# A nanobody against a PTS EIIA type-2 domain

The target is a PTS EIIA type-2 domain-containing protein from a candidate division WOR-3 bacterium.

Target sequence: MNLRDIVLPELAFDAPPVGTQEQLFDLIADRLLTAGITTDHDSLIEGFRKREELCSTGVGHGVALPHSATDAVDRIIVVVTRVNPALDWHARDNEPVSLVVALISPPSLYSVYLQVLAALARALHLEPVRRLALNAPTAADAAKIIATIAQKQEEGTEGLIEPVC

Starting nanobody: EVQLVESGGGLVQPGGSLRLSCAASGFTSDYYYDSWVRQAPGKGLEWVSYIIWEVGITNYADSVKGRFTISRDNSKNTLYLQMNSLRAEDTASYYCARQEILSNSDAVWGQGTLVTVSS

Predicted complex (target, then binder):
């Protein structure tokens, strides 16, 4: 598994001000639509919505890991976006979210999907990773930092538990 | 047991150049956020530059961009700051700092090296 092929710097972006999770999911889906990765904007958003309805994907410390299981894509894709002002994500630590790492996957890739999610969660648990990604010169650089460290965490450690309900 | 030691400071005329060195010892990780921070006399700390060598990212404060270059030589365990076109406002104590990226440990700081830019 190569996280540099999954966390795509060219899809990373600094979001314009948004007031809701749904508005941000719309921007992420638009990004994938514009890049030609999907033709089914609504299925992406529905996948994110269904997952958030179970419980918050906020992992604490201003970070969220939303994920969408959808056949609107044919491979696993991660989109990094930075949000200012920070957005309410209903995270367990009650901190609003400024760094969003969205995972999109076909349901058929479930086992690889779980490995990617675990690797991202482990990397984002590290304070230096969160701080460096938020303060990177560009969103693409933030994505490169996250991919590089998540790849190292995948190679060197047993998985931590991803956020579950 | 980890240590950072800065060197290369001194007196230099405006328009001159200096290269600062930061020798690192006792570190066992390979993934670092390495930075230079300065403190002018009677002022607060000002971030100058950082390098994340393993990712290939460098960044600079606007006040030094185009004049200063951060680099790292892994074979010597040494961080560098090449300072060109020095100005009087660059007069400060310069500190290197290192934070391991793969853990939640605090940054380690050197003791600083003084740069004086004066006619």
């Amino acid at each position: 598994m190569n996280l540099r092929d999954i966390v795509l710097p060219e899809l990373a972006f600094d979001a314009p001000p948004v007031g809701t999770q749904e508005q941000l999911f719309d921007l992420i889906a638009d990004r994938l639509l514009t890049a030609g990765i999907t033709t089914d904007h609504d299925s992406l958003i529905e996948g994110f919505r269904k997952r958030e309805e179970l419980c918050s994907t906020g992992v604490g410390h201003g970070v969220a890991l939303p994920h969408s299981a959808t056949d609107a894509v044919d491979r696993i894709i991660v989109v990094v976006t930075r949000v200012n002002p920070a957005l309410d994500w209903h995270a367990r630590d009650n901190e609003p979210v400024s760094l969003v790492v969205a995972l999109i996957s076909p349901p058929s890739l479930y086992s690889v999907y779980l490995q990617v999610l675990a690797a991202l969660a482990r990397a984002l648990h590290l304070e230096p990773v969160r701080r460096l990604a938020l303060n990177a010169p560009t969103a693409a650089d933030a994505a490169k930092i996250i991919a590089t460290i998540a790849q190292k965490q995948e190679e060197g450690t047993e998985g931590l538990i991803e956020p579950v309900c | 047991e980890v240590q950072l030691v800065e060197s290369g400071g001194g007196l230099v005329q405006p328009g001159g150049s200096l290269r600062l060195s930061c020798a690192a010892s006792g570190f066992t990780s390979d993934y670092y956020y390495d930075s230079w921070v300065r403190q002018a006399p009677g002022k607060g700390l000002e971030w100058v530059s950082y390098i994340i060598w393993e990712v290939g990212i460098t960044n600079y404060a606007d006040s030094v961009k185009g004049r200063f270059t951060i680099s790292r030589d892994n074979s010597k365990n040494t961080l560098y700051l090449q300072m060109n076109s020095l100005r009087a406002e660059d007069t400060a104590s310069y500190y290197c700092a290192r934070q391991e990226i793969l853990s939640n440990s605090d940054a380690v700081w050197g003791q600083g090296t003084l740069v004086t830019v004066s006619s």

The site is largely helical. The target's Leu132, Ile145 and Ile149 offer nonpolar surface, alongside its charged Arg131, Asp141, Lys144 and Lys152. Numbering runs sequentially along each chain and follows no antibody scheme.

All structures and binding changes here are computed predictions, with nothing measured in a lab. Each trial mutates the working design, the best binder so far.

## The CDR2 edge

Binder Asn59 rests against target Pro137. Say we introduce Asn59→Met: gain, loss, or no real change? A predicted loss. Methionine still touches Pro137, so the contacts leave the decline unexplained.

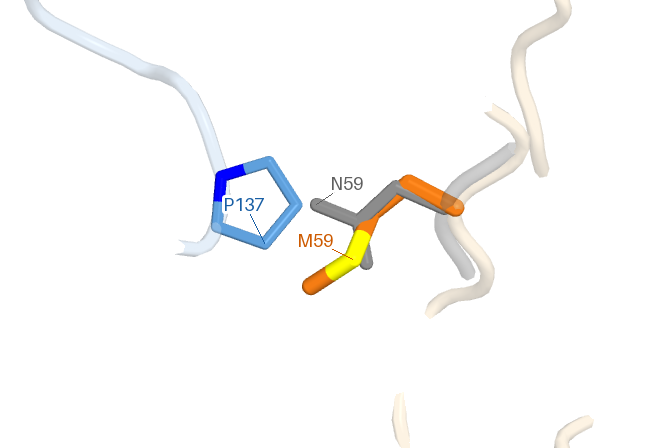
Asn59→Met beside target Pro137, with the old side chain gray, the new one orange and the target blue. These views use one predicted model apiece and draw its polar contacts as dashes; a bond that most other predictions lack is treated as absent in the text.

Binder Ile57 lies against target Asp141 and Ile145. Would Ile57→Asn be expected to raise or lower binding? Lower it, sharply. No reliable bound arrangement emerges, perhaps because a polar amide covers Ile145 poorly.

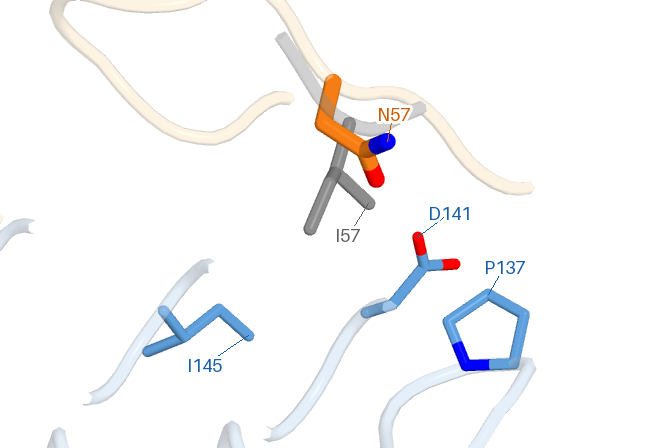
Ile57→Asn laid onto the earlier pose, with target Pro137, Asp141 and Ile145.

## CDR3 and the CDR2 flank

Binder Leu102 touches target Ile149 and Lys152. Does Leu102→Asp improve on the working design? Yes, predicted binding improves, and the mutation is kept. Aspartate forms a salt bridge with Lys152, suggesting that pairing with this charge is worth more than leucine's packing.

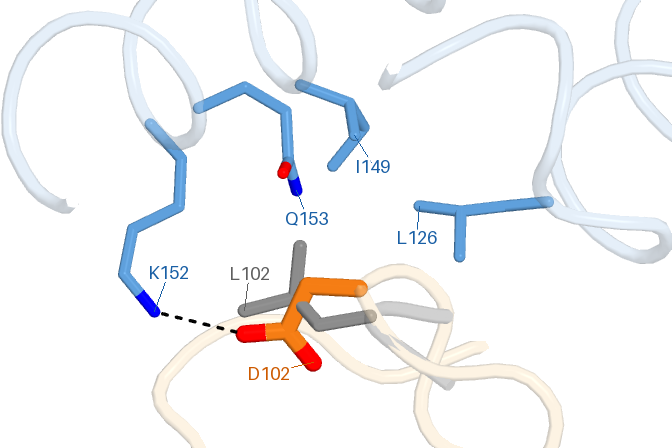
Leu102→Asp with target Leu126, Ile149, Lys152 and Gln153.

Binder Thr58 has no lasting contact with the target. Is Thr58→Ile bad news for binding? It is predicted to be neither good nor bad, and threonine stays. Binder Asp102 gains packing against target Lys152, but isoleucine itself finds no partner, which probably explains the indifference.

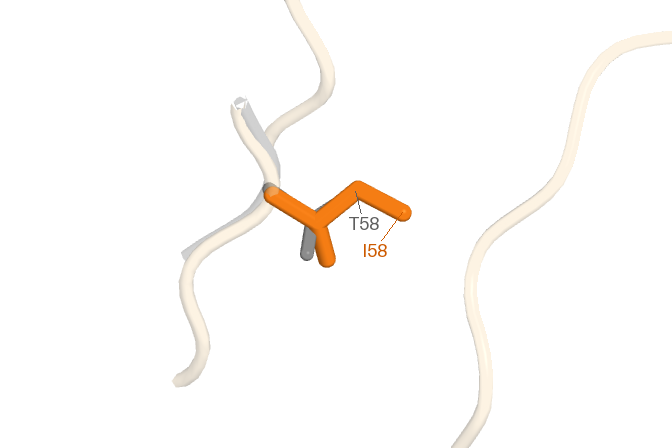
Thr58→Ile, with no target residue near enough to draw.

Binder Ile101 sits against target Leu132 and Ile149. Does Ile101→Leu bring stronger binding? No, modelled binding weakens. Leucine keeps both partners, but binder Asp102 loses its salt bridge to target Lys152. Moving the side chain's branch may nudge the loop.

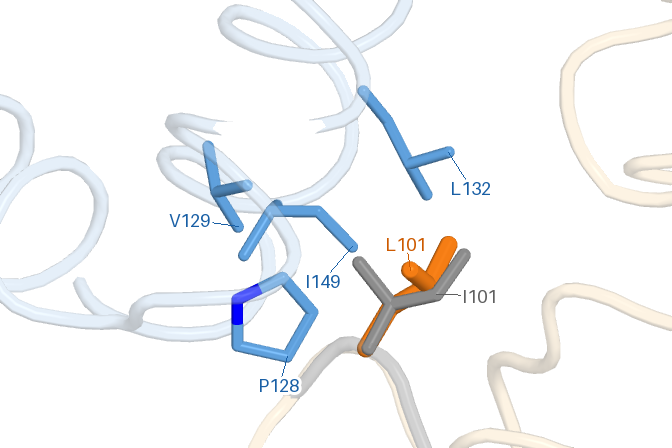
Ile101→Leu with target Pro128, Val129, Leu132 and Ile149.

Binder Asn104 touches target Leu126 and hydrogen-bonds to the backbone of target Glu127. Does Asn104→Met damage the interface? Yes, predicted binding suffers badly. Methionine still meets Leu126 but lacks the hydrogen bond, which appears to be the valuable part.

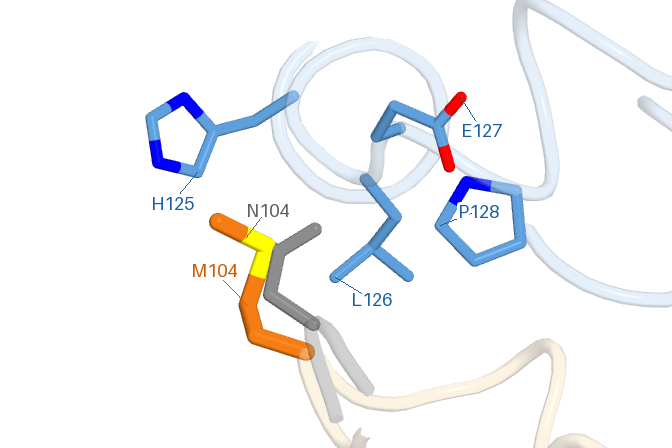
Asn104→Met with target His125, Leu126, Glu127 and Pro128.

Say we make Ile57→His, where the binder meets target Asp141 and Ile145. Gain, loss, or no real change? A large computed loss. The binder cannot be placed with confidence; a flat, polar ring seems a poor substitute for branched hydrocarbon.

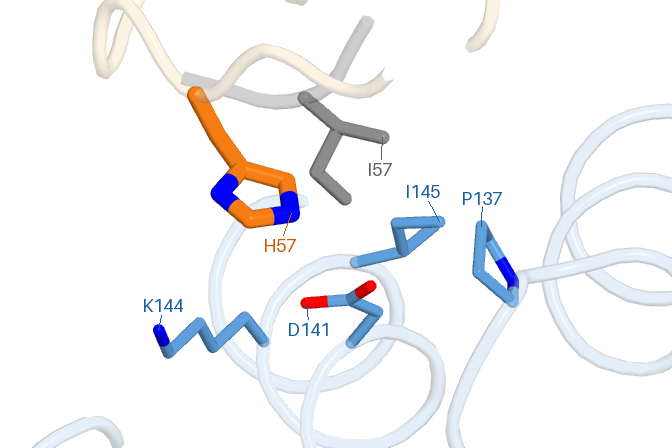
Ile57→His with target Pro137, Asp141, Lys144 and Ile145.

Binder Ile57 covers target Asp141 and Ile145, binder Glu100 grazes target Pro128, and binder Asp102 pairs with target Lys152. Would Ile57→Lys, Glu100→Ile and Asp102→Ile together be expected to raise or lower binding? Lower it greatly, leaving no dependable model of the complex. Losing Ile57 and the salt bridge could both contribute, but the effects cannot be separated.

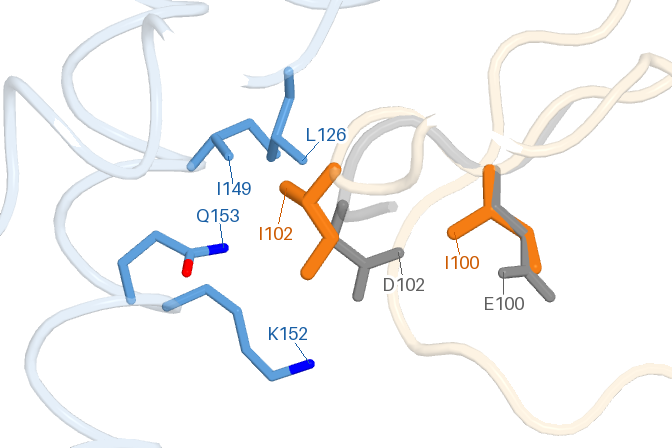
Asp102→Ile and Glu100→Ile laid onto the earlier pose, with target Leu126, Ile149, Lys152 and Gln153.

## CDR1 beside target Lys152

Binder Tyr31 leans on target Thr148, Ile149 and Lys152. Does the Tyr31→Val version bind better? No, predicted binding is on a par, and tyrosine stays. Valine gives up only Thr148, while Lys152 gains a salt bridge from binder Asp30 and packing from binder Asp102. These changes may balance out.

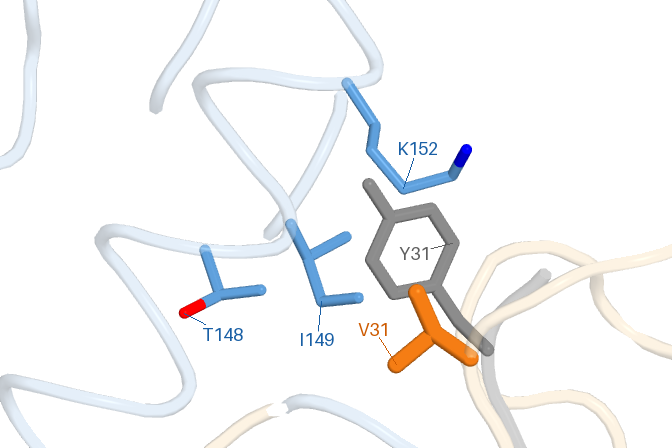
Tyr31→Val with target Thr148, Ile149 and Lys152.

Is Tyr31→Arg, facing those same three target residues, bad news? Yes, very bad news for modelled binding. Arginine touches only target Lys152, bringing two positive charges together, and repulsion plausibly shifts the interface. Binder Tyr33, Tyr50 and Glu54 gain contacts, while binder Val55 and Gln99 lose some packing.

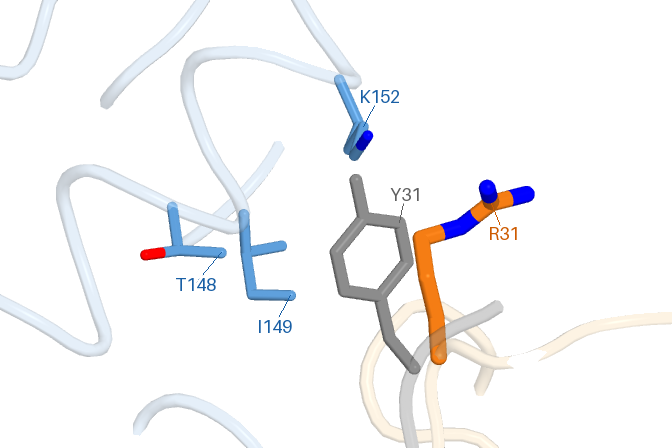
Tyr31→Arg with target Thr148, Ile149 and Lys152.

## Around the target's loops

Binder Tyr50, in CDR2, only brushes target Asn135, Ala136 and Pro137. Does Tyr50→Arg strengthen binding? No, predicted binding weakens greatly, and the binder's placement becomes uncertain. Such light contacts explain little, though a charge may be hard to accommodate near target Leu132.

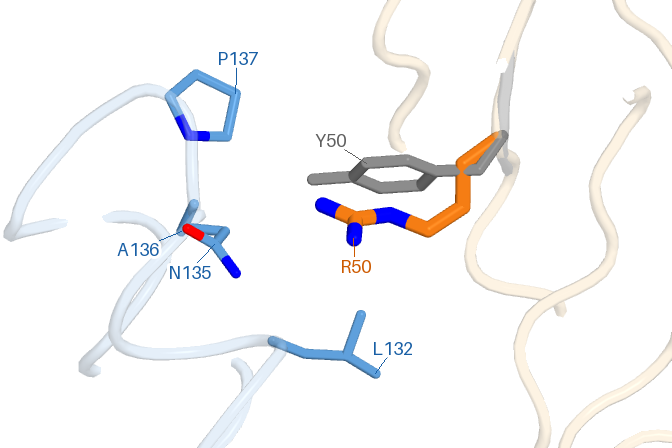
Tyr50→Arg laid onto the earlier pose, with target Leu132, Asn135, Ala136 and Pro137.

Binder Asn104 holds target Leu126 and the Glu127 backbone. Does Asn104→Lys harm the interface? Yes, binding is expected to suffer severely. Lysine makes no stable contact, although binder Ile101 picks up target Pro128. As with methionine, the likely cost is the short amide's backbone hydrogen bond.

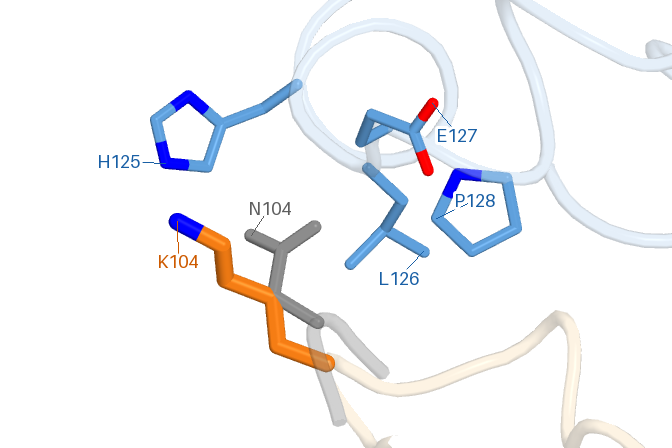
Asn104→Lys with target His125, Leu126, Glu127 and Pro128.

## Across the helical face

Binder Val55 contacts target Lys144, Ile145 and Thr148; binder Glu100 skims target Pro128; binder Asp102 bridges to target Lys152. Say we combine Val55→Glu, Glu100→Leu and Asp102→Tyr: gain, loss, or no real change? A large predicted loss.

Glu55 forms a salt bridge with target Arg4 and a hydrogen bond to target Thr148, Leu100 stays marginal, and Tyr102 lies against target Ile149 and Lys152. Binder Tyr33, Tyr50 and Asn59 gain contacts, while binder Tyr31, Gln99 and Asn104 lose packing. The gains apparently cannot repay the lost packing and Lys152 pairing, but no single mutation can be blamed.

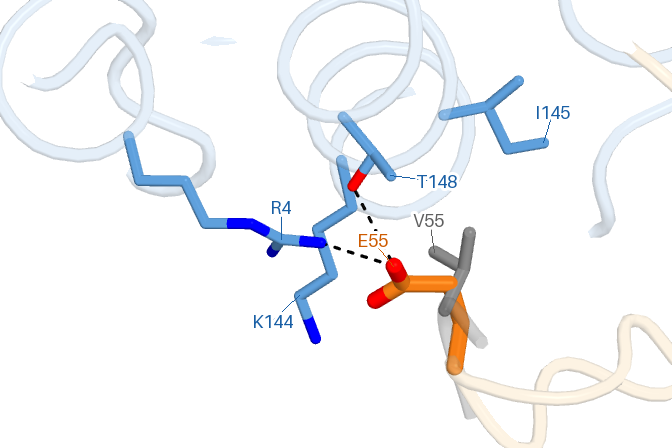
Val55→Glu with target Arg4, Lys144, Ile145 and Thr148.

Binder Ile52 and Ile101 share target Leu132 and reach target Ile145 and Ile149, respectively, while binder Asp102 pairs with target Lys152. Would Ile52→Leu, Ile101→Leu and Asp102→Tyr raise or lower predicted binding? Lower it, by a lot.

Leu52 keeps its partners, Leu101 loses target Leu132, and Tyr102 trades the salt bridge for packing against target Ile149 and Lys152. Binder Tyr31 and Asn104 also lose packing. Ile101→Leu is unfavorable alone, so it probably contributes.

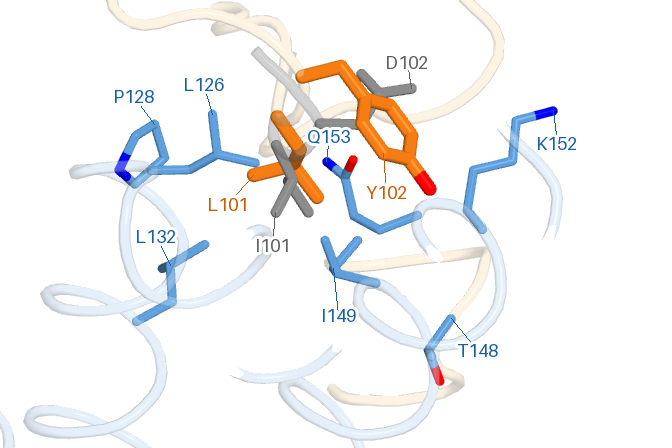
Ile101→Leu and Asp102→Tyr with target residues including Leu132, Ile149 and Lys152.

Binder Tyr33 meets target Leu132; binder Val55 meets target Lys144, Ile145 and Thr148; binder Glu100 hardly reaches target Pro128. Do Tyr33→Val, Val55→Leu and Glu100→Asp improve binding? Yes, predicted binding improves greatly, and all three are kept.

Val33 retains target Leu132, Leu55 retains target Ile145 and Thr148, and Asp100 remains peripheral. Elsewhere, binder Asp30 bridges to target Lys152, binder Tyr50 settles against target Leu132, and binder Asn59 hydrogen-bonds to the target's Asn135 backbone. The binder may seat more snugly, though no mutation can be credited alone.

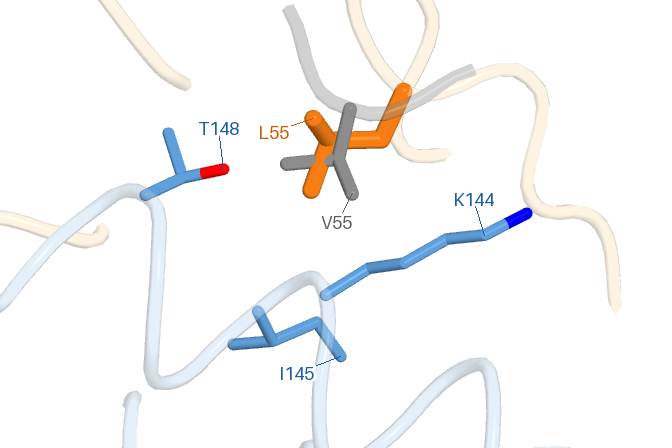
Val55→Leu with target Lys144, Ile145 and Thr148.

Binder Gln99 touches target Pro128 and hydrogen-bonds to target Arg131. Is Gln99→Ile bad news? Yes, computed binding falls steeply. Isoleucine preserves the Pro128 contact but cannot hydrogen-bond to Arg131, the probable cause.

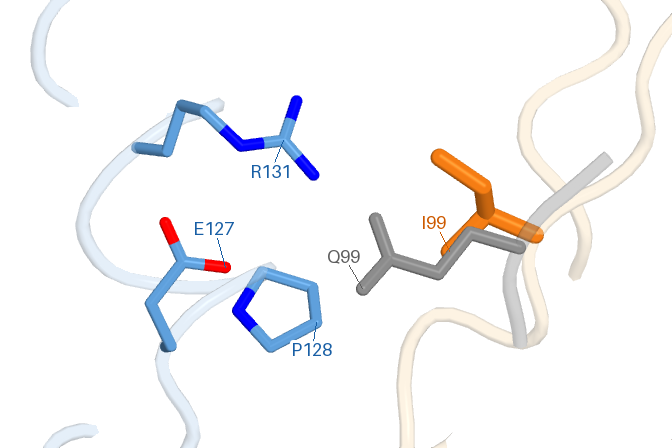
Gln99→Ile with target Glu127, Pro128 and Arg131.

## The whole interface

The best design carries Tyr33→Val, Val55→Leu, Glu100→Asp and Leu102→Asp. It is predicted to bind far better than the start, with a confidently modelled interface.

Final sequence: EVQLVESGGGLVQPGGSLRLSCAASGFTSDYYVDSWVRQAPGKGLEWVSYIIWELGITNYADSVKGRFTISRDNSKNTLYLQMNSLRAEDTASYYCARQDIDSNSDAVWGQGTLVTVSS

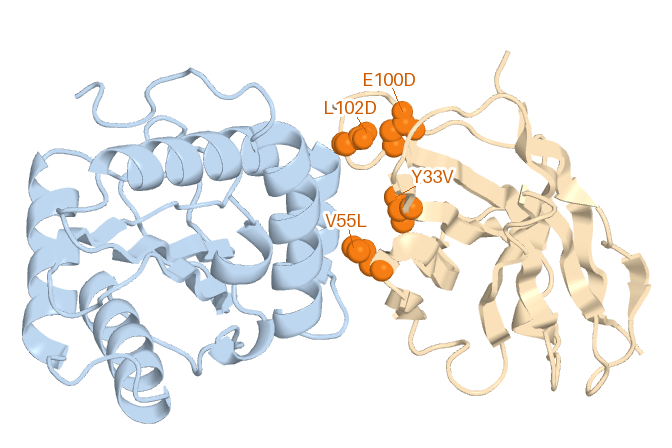
The final complex, target pale blue and binder pale orange, with side chains that differ from the start as orange spheres.

The predictions favor nonpolar cover over target Leu132, Ile145 and Ile149, supplied by binder positions 31, 33, 50, 52, 55, 57 and 101. Isoleucine is preferred at 57 and 101 over the alternatives tried, while 31 accepts tyrosine or valine. Binder Val33, Leu55 and Asp100 are supported as a set.

Around that patch, they favor specific polar partners: binder Asp102, joined by Asp30, for target Lys152; binder Gln99 for target Arg131; and binder Asn59 and Asn104 for the target's backbone. They argue against replacing those amides, putting polar or charged residues at binder position 57, or placing arginine at 31 or 50.